An arginine on one helix of the target, a DUF6522 family protein from Roseobacteraceae, lay against three side chains of the starting nanobody. Beside that helix were a hydrophobic patch and an exposed strand edge.

Target sequence: MKLSLANGQVTVDGADLAPLLAMEPDGLRRKMRDGDVRILSETGEGDDAGRQRVTFWTKQWRVRLTCDAEGVVVKQSRARIGP

Starting nanobody sequence: QVQLAESGGGLVQPGGSLRLSCSASGGISSFRFFGWYRQAPGKQRELVASILDANLILTNYADSVKGRFTISRDNVEKRVYLEMNNLKPEDTAVYYCNAFRGGRDYWGQGTQVTVSS

The two are predicted to dock like this:
Amino acid sequence: MKLSLANGQVTVDGADLAPLLAMEPDGLRRKMRDGDVRILSETGEGDDAGRQRVTFWTKQWRVRLTCDAEGVVVKQSRARIGP
Amino acid sequence: QVQLAESGGGLVQPGGSLRLSCSASGGISSFRFFGWYRQAPGKQRELVASILDANLILTNYADSVKGRFTISRDNVEKRVYLEMNNLKPEDTAVYYCNAFRGGRDYWGQGTQVTVSS
């Protein structure tokens, strides 16, 4: 999985993200539009310079993606956090 | 009252390219969500592509346009674009810009795209 990095901005394709959150792409689009998915983007420092970590929360899941400077996902985790 | 305006439509041959542009009368900075929809004669309006600007950019595409169309947002030019490549006759439709804010949808007047040999 590869994220797009341009102009200091991370871009994620909803078709790639949605399965990780156990959703269809259109369902994810609607939830994000409505503010029902919490998102945190973090920039690495020191030895992690050039890396980005993005975290997504739904009621059921927390998904974390860490990518390198080219946007290649090097680490991915998913945890169930609700029913 | 927000007014959305589309431009860039026209007549093009199959395999050709067009770039649609959307602007908002007060600028786009207060909107996090934009979409492009299209409606062909006798068909329902369908989502073509969407872009959400939150703590990251999320894009979505209809299966029929994935790999051929690209949605983007330019905050300096204050426009949302739809780059359409490798156009096919089935892409013929009126294309509408959509924005969503505060639980409310906003729509442009539409721009005609016609793909014909």
């Amino acid at each position: 999985m590869k994220l797009s990095l341009a102009n200091g901005q991370v871009t994620v394709d909803g078709a790639d993200l949605a399965p990780l959150l156990a959703m269809e792409p259109d369902g994810l689009r609607r939830k994000m539009r409505d503010g029902d998915v919490r998102i945190l983007s973090e920039t690495g420092e020191g030895d992690d310079a050039g890396r980005q970590r993005v975290t997504f929360w739904t009621k059921q899941w927390r998904v974390r993606l860490t990518c390198d400077a080219e946007g290649v996902v090097v680490k991915q985790s998913r945890a169930r956090i609700g029913p | 009252q927000v007014q959305l305006a589309e431009s860039g439509g026209g007549l093009v041959q199959p395999g050709g390219s067009l770039r649609l542009s959307c602007s908002a009368s007060g600028g786009i900075s207060s909107f996090r969500f934009f979409g492009w929809y299209r409606q062909a004669p006798g068909k329902q309006r369908e989502l073509v592509a969407s872009i959400l600007d939150a703590n990251l950019i999320l894009t979505n595409y209809a299966d029929s346009v994935k790999g051929r169309f690209t949605i983007s947002r330019d905050n300096v030019e204050k426009r949302v674009y739809l780059e359409m490549n490798n156009l096919k006759p089935e892409d013929t439709a009126v294309y509408y810009c959509n924005a969503f804010r505060g639980g409310r949808d906003y729509w442009g007047q539409g721009t005609q795209v016609t793909v014909s040999s």

Residues are numbered sequentially along each chain, not by an antibody scheme. All structures and binding effects described here were inferred by computation, and none was observed experimentally.

That arginine, the target's Arg29, touched binder Phe33, Leu47 and Asn60. The binder's CDR2 paired with the target's backbone at Val10, Val12 and Gly14, while Phe100 in CDR3 rested on target Arg33. Each round mutated the best binder so far, called the parent, and was compared with it.

## Round 1: L52V and L56V

Shortening two CDR2 leucines gave a predicted gain, and this variant became the parent. Binder Val52 still touched target Met32, and binder Val56 kept the patch formed by target Val10, Ile39, Val54 and Phe56. New contacts joined binder Ser50 to target Arg29 and binder Leu58 to target Leu28. The smaller side chains may have let the loop settle closer, though neither was tested alone.

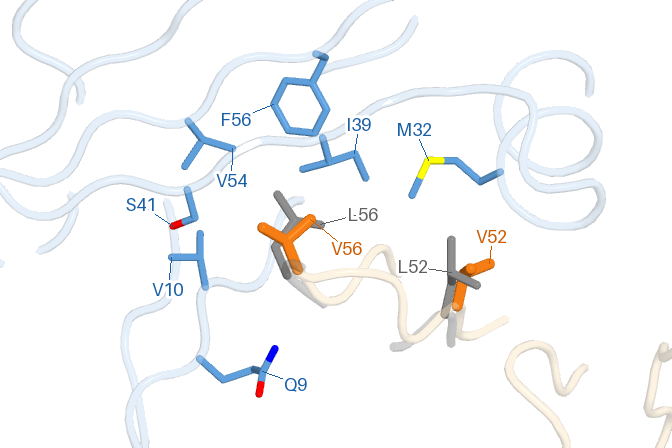
L52V and L56V near target Val10, Met32, Ile39 and Phe56, with old side chains gray, new ones orange and target residues blue. In every panel, a dashed line is a polar contact in that particular model; a bond that most other predictions lack is treated as absent in the text.

## Round 2: I57Q

I57Q in CDR2 left the prediction about level and was not kept. Glutamine preserved the packing on target Gln9 and Thr11 and the backbone bonds to Val10 and Val12. It added a hydrogen bond to target Thr11, while binder Ser50 lost touch with target Arg29. The backbone pairing probably mattered more here than the side chain.

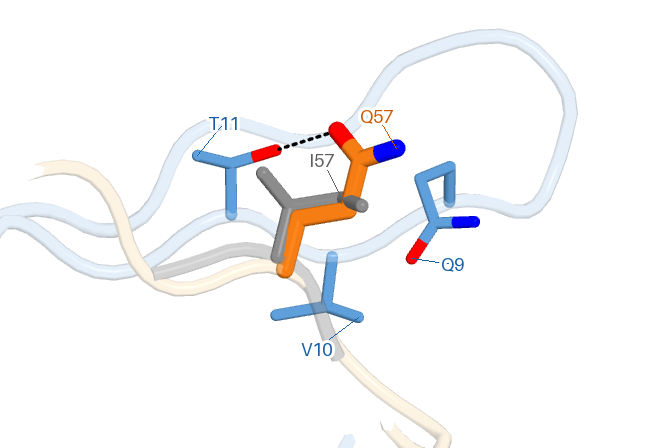
I57Q beside target Gln9, Val10 and Thr11.

## Round 3: V56P and F100L

Together, V56P and F100L brought a large predicted loss. No reliable binding arrangement emerged, so the former contacts with the target's hydrophobic patch and Arg33 could not be compared. Proline restricts the backbone and leucine lacks a flat ring, but this round could not separate their effects.

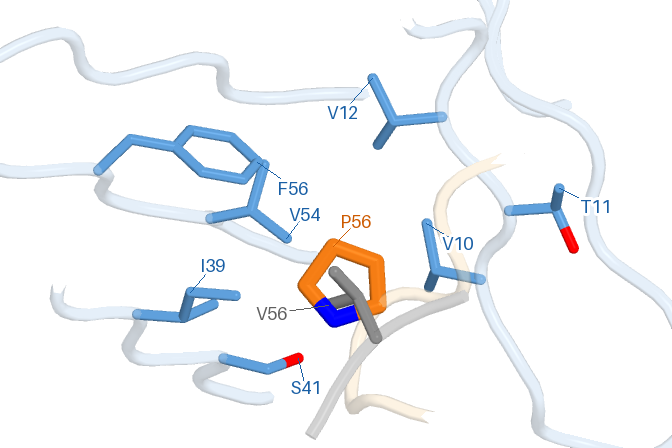
V56P with target Val10, Val12, Ile39 and Phe56.

## Round 4: F100L

F100L alone also produced a large predicted loss, and the parent stood. Leucine still touched target Arg33, and binder Asp105 gained a salt bridge to that arginine, while the contact from binder Ser50 to target Arg29 disappeared. An aromatic face can lie against arginine's flat, charged end, an interaction that leucine probably could not replace.

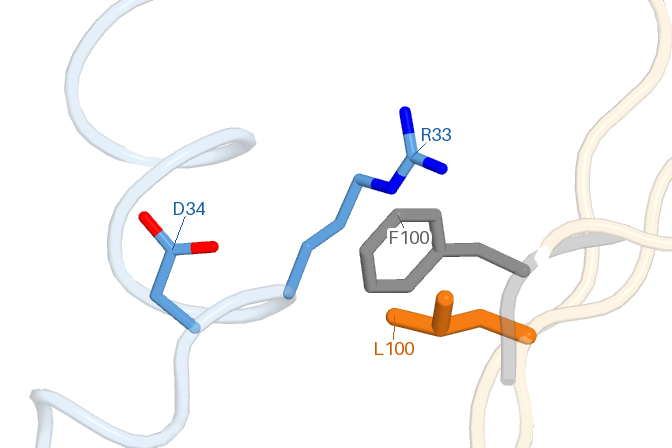
F100L beside target Arg33 and Asp34.

## Round 5: V52I and L58F

Enlarging two CDR2 residues with V52I and L58F made little predicted difference, so neither was retained. Binder Ile52 reached target Arg33 as well as Met32, and binder Phe58 traded target Val12 for Leu17 and Arg29. However, binder Phe33 and Ser50 lost target Arg29, and binder Val56 lost target Phe56. The added bulk seemed to redistribute the packing without improving it.

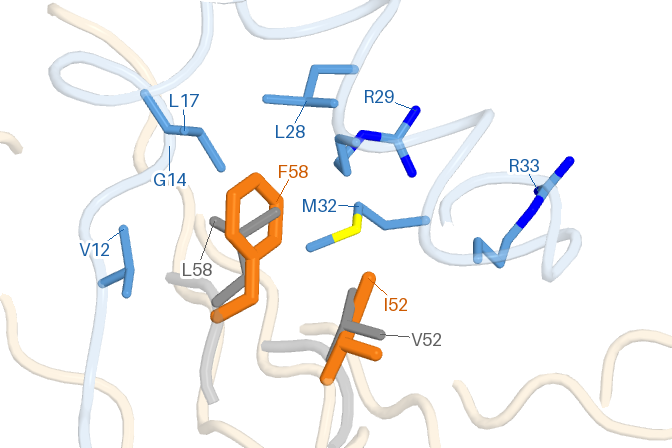
V52I and L58F among target Leu17, Leu28, Arg29, Met32 and Arg33.

## Round 6: N55A

A predicted gain followed N55A in CDR2, which joined the parent. Asparagine had packed on target Ile39 and hydrogen-bonded to its backbone, whereas alanine kept only the packing. That bond may not have repaid the cost of stripping water from an amide beside a hydrophobic residue.

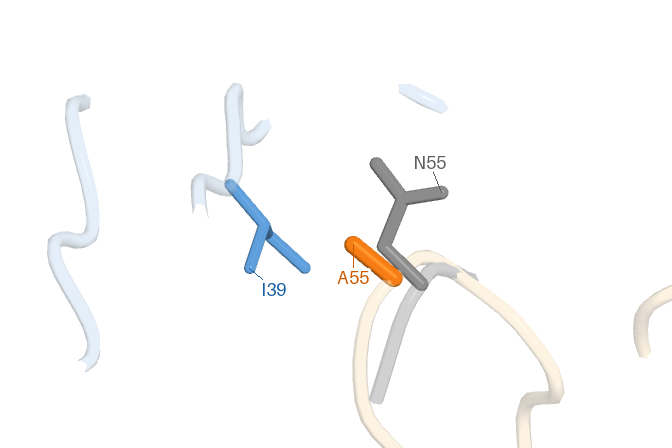
N55A next to target Ile39.

## Round 7: V56I and T59A

The CDR2 pair V56I and T59A was dropped after a large predicted loss. Binder Ile56 touched the same four target residues as valine, and binder Ala59 kept the backbone bonds to target Val12 and Gly14, so the contacts did not explain the result. Crowding of the patch and removal of a strand-favoring threonine were both possible causes.

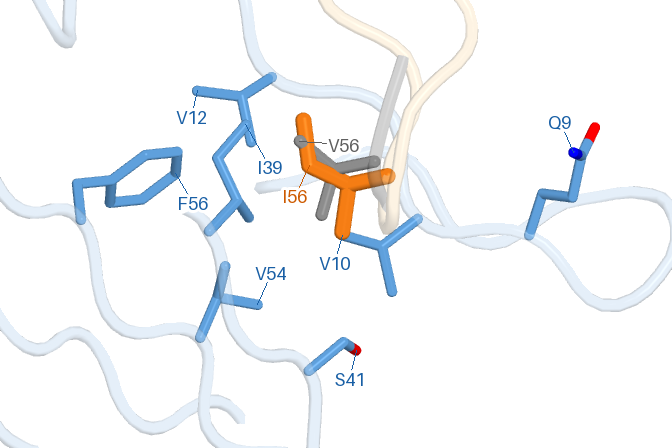
V56I facing target Val10, Ile39, Val54 and Phe56.

## Round 8: A55F and L58A

Combining A55F with L58A led to a predicted loss. Binder Phe55 no longer packed on target Ile39 and instead made a backbone hydrogen bond to target Gln9. Binder Ala58 kept target Met32 but gave up Val12, Gly14 and Leu28. Either a poorly fitting ring or an underfilled space could have been responsible.

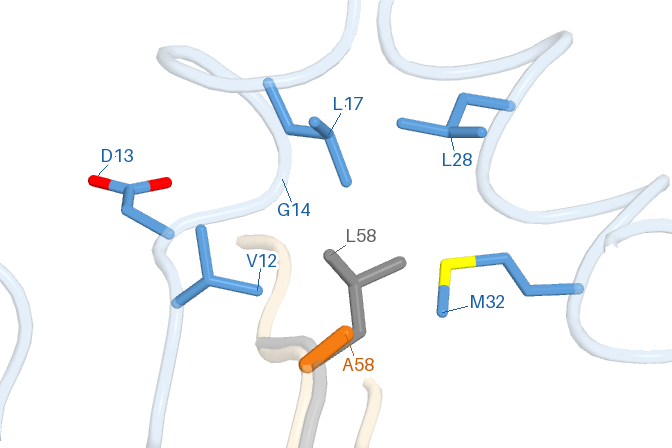
L58A near target Val12, Gly14, Leu28 and Met32.

## Round 9: F100Y

F100Y was roughly neutral in the prediction and did not replace the parent. Tyrosine stayed on target Arg33, and it added a hydrogen bond to target Asp34 without evident benefit. Set against the leucine result, this suggested that the ring was the useful feature.

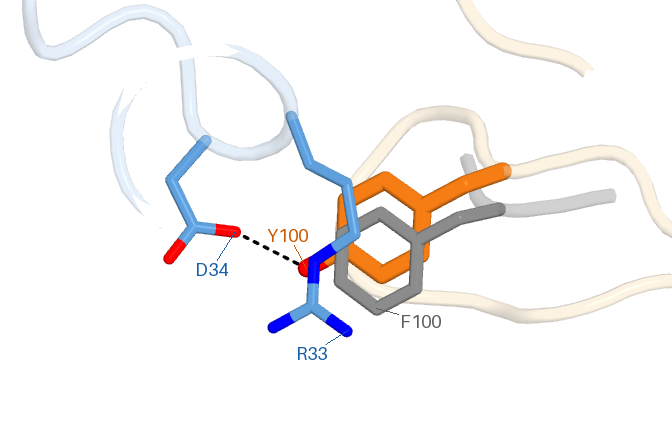
F100Y alongside target Arg33 and Asp34.

## Round 10: F33Y

In CDR1, F33Y yielded a predicted gain and was carried forward. The ring still packed on target Arg29 and Arg33, and tyrosine added a hydrogen bond to Arg29. The hydroxyl plausibly helped hold that flexible arginine in place at no cost in packing.

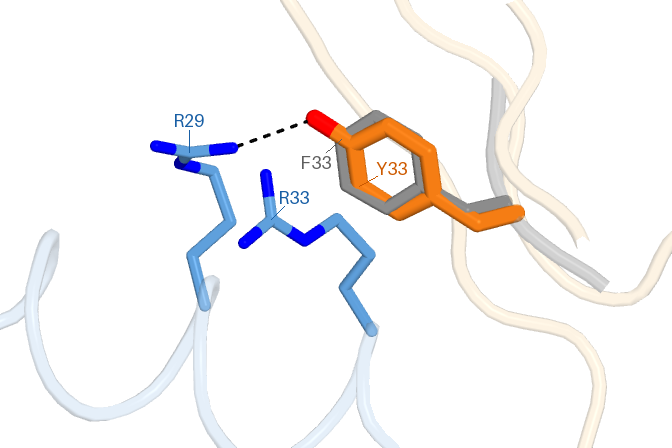
F33Y with target Arg29 and Arg33.

## Round 11: A54S

The prediction hardly moved with A54S in CDR2, so alanine stayed. It had only grazed target Ile39. Serine made a backbone hydrogen bond to target Gln9, and binder Val56 picked up target Val12, but these adjustments apparently counted for little.

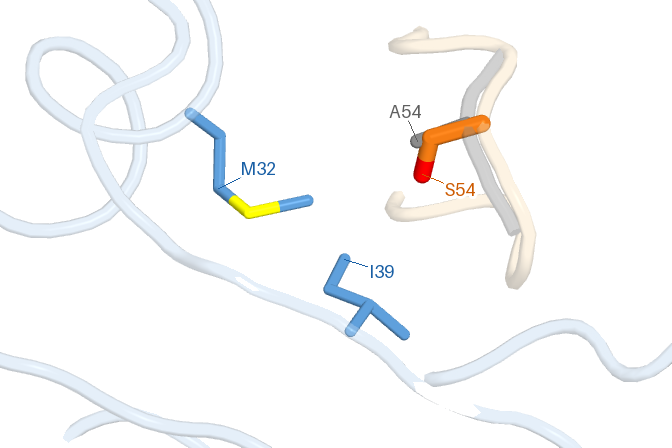
A54S near target Met32 and Ile39.

## Round 12: A54S and V56P

Pairing A54S with V56P resulted in a predicted loss. Binder Ser54 only brushed target Met32 and Ile39. Binder Pro56 exchanged target Ile39 for Val12, and binder Ala55 also lost its hold on Ile39. Since A54S alone had been neutral, proline was the likelier cause, perhaps by bending the loop away from that isoleucine.

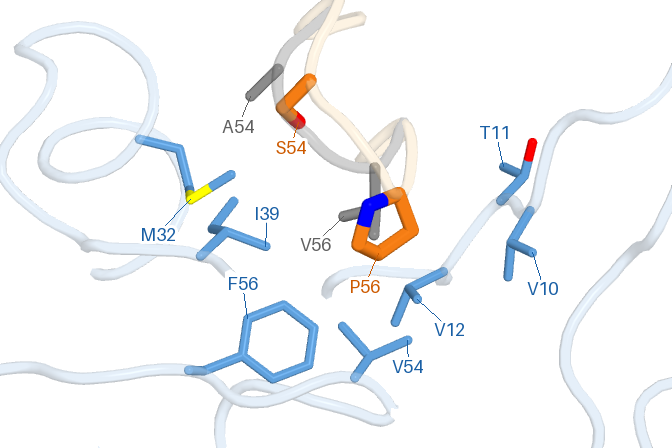
A54S and V56P among target Val10, Val12, Met32 and Ile39.

## Round 13: F100L

F100L, now on a parent carrying N55A and F33Y, again gave a predicted loss, though a smaller one than in round 4. Leucine still touched target Arg33, so mere contact did not seem to substitute for an aromatic face. Phenylalanine remained.

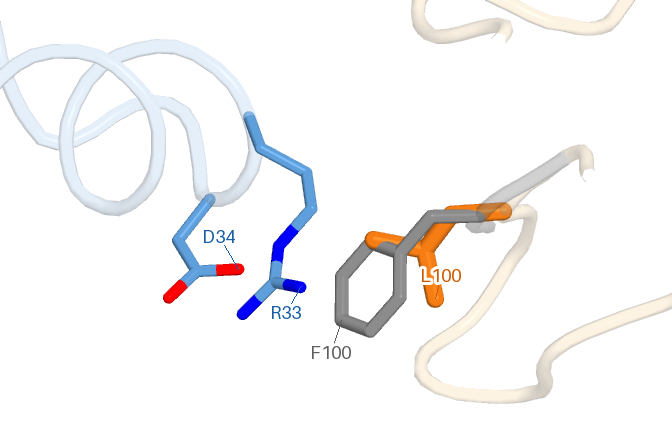
F100L next to target Arg33 and Asp34.

## Round 14: I57T

With I57T, the predicted outcome was essentially unchanged, and the parent was retained. Threonine kept the backbone pairing and the contact with target Thr11, and it hydrogen-bonded to target Gln9 where isoleucine had packed. Binder Ala54 also gained a backbone bond to Gln9. As with glutamine, polarity here was tolerated without being rewarded.

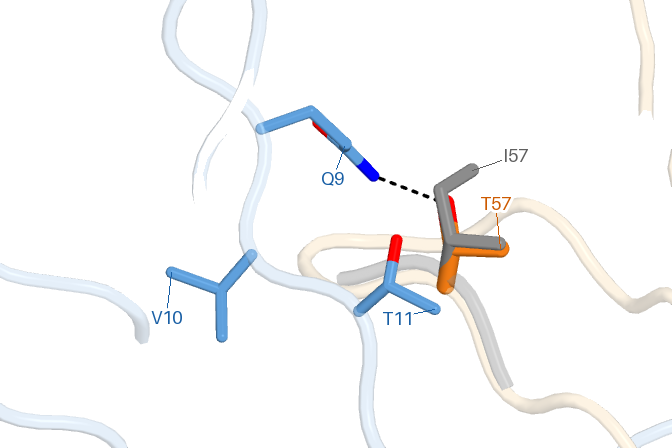
I57T beside target Gln9, Val10 and Thr11.

## Round 15: Y33M and T59S

A large predicted loss came with Y33M and T59S. Binder Met33 touched target Met32 and Arg33 but had neither the packing nor the hydrogen bond on Arg29, and binder Ser50 and Asn60 lost that arginine too. Binder Ser59 kept its backbone bonds. The contacts pointed toward the broken cluster around target Arg29, although the serine could also have contributed.

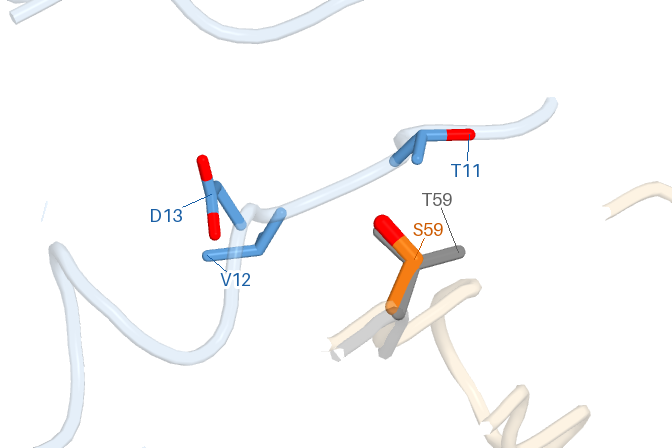
T59S along target Thr11, Val12 and Asp13.

## Round 16: V56F and T59K

V56F with T59K incurred a large predicted loss and was discarded. Binder Phe56 lost target Val54 while spreading onto Val12, Leu17 and Met32. Binder Lys59 kept the backbone pairing and added contact with target Thr11. The ring may have been too bulky for the patch, or lysine less suited to the strand than threonine.

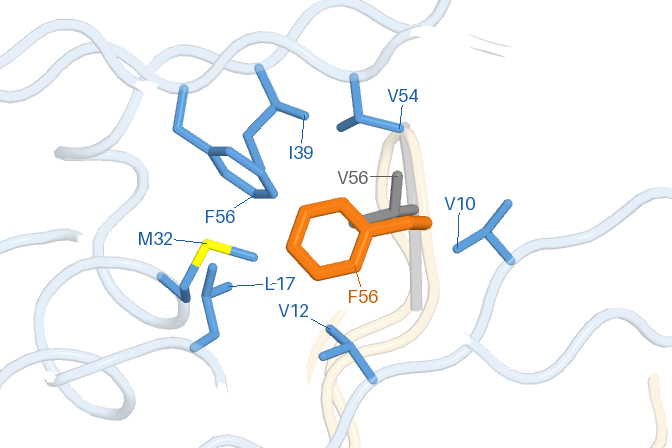
V56F among target Val10, Leu17, Met32, Ile39 and Phe56.

## Round 17: D53T and L58V

The CDR2 mutations D53T and L58V delivered a predicted gain and were adopted. Binder Asp53 had only skimmed target Gln9, and threonine made no lasting contact. Binder Val58 kept only target Met32, while binder Ala55 gained target Leu40. Valine's preference for strands or removal of the charge might have helped. Alanine at 58 had kept the same single contact in round 8, so lost packing alone was unlikely to explain that earlier result.

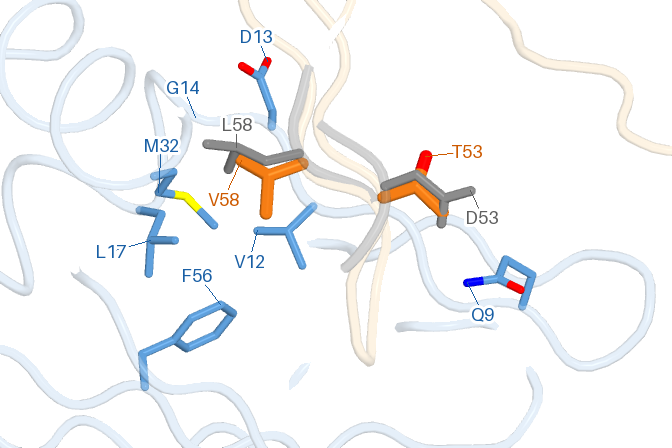
D53T and L58V with target Gln9, Val12, Gly14 and Met32.

## What the predictions favor

The round 17 design was the best overall, a large predicted gain over the start with a confidently modelled interface. It carried F33Y, L52V, D53T, N55A, L56V and L58V.

Final nanobody sequence: QVQLAESGGGLVQPGGSLRLSCSASGGISSFRYFGWYRQAPGKQRELVASIVTAAVIVTNYADSVKGRFTISRDNVEKRVYLEMNNLKPEDTAVYYCNAFRGGRDYWGQGTQVTVSS

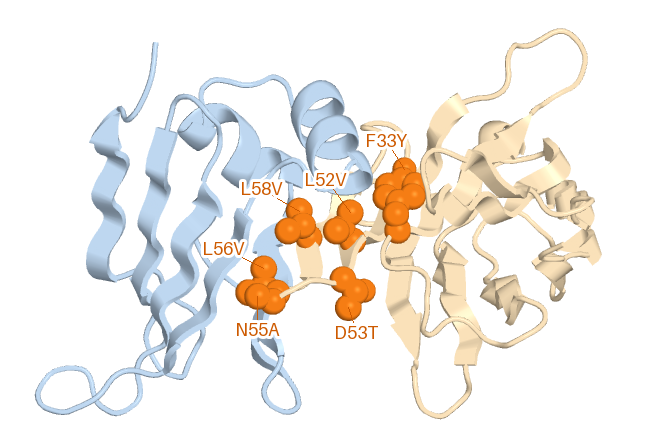
The final complex, with the target pale blue, the binder pale orange and side chains that differ from the start as orange spheres.

On the target's helix, the predictions favored aromatic rings against the arginines. Binder Tyr33 hydrogen-bonded to target Arg29, supported by packing from binder Leu47, Ser50 and Asn60. Target Arg33 suited phenylalanine or tyrosine at binder position 100, and its backbone took a hydrogen bond from binder Arg32.

Along the strand edge, binder positions 57 and 59 supplied the backbone pairing, and binder Lys66 formed a salt bridge with target Asp13. Position 57 accepted isoleucine, glutamine or threonine. Thr59 looked worth keeping, since every replacement accompanied a large predicted loss, although none was tested alone.

Between helix and strand, the predictions favored compact hydrophobic side chains on the binder: valines at 52 and 58 against target Met32, alanine at 55 against target Ile39, and valine at 56 in the hydrophobic patch. They argued against leucine at 100 and proline at 56 and, less directly, against extra bulk at 55 or 56 and removal of the ring at 33.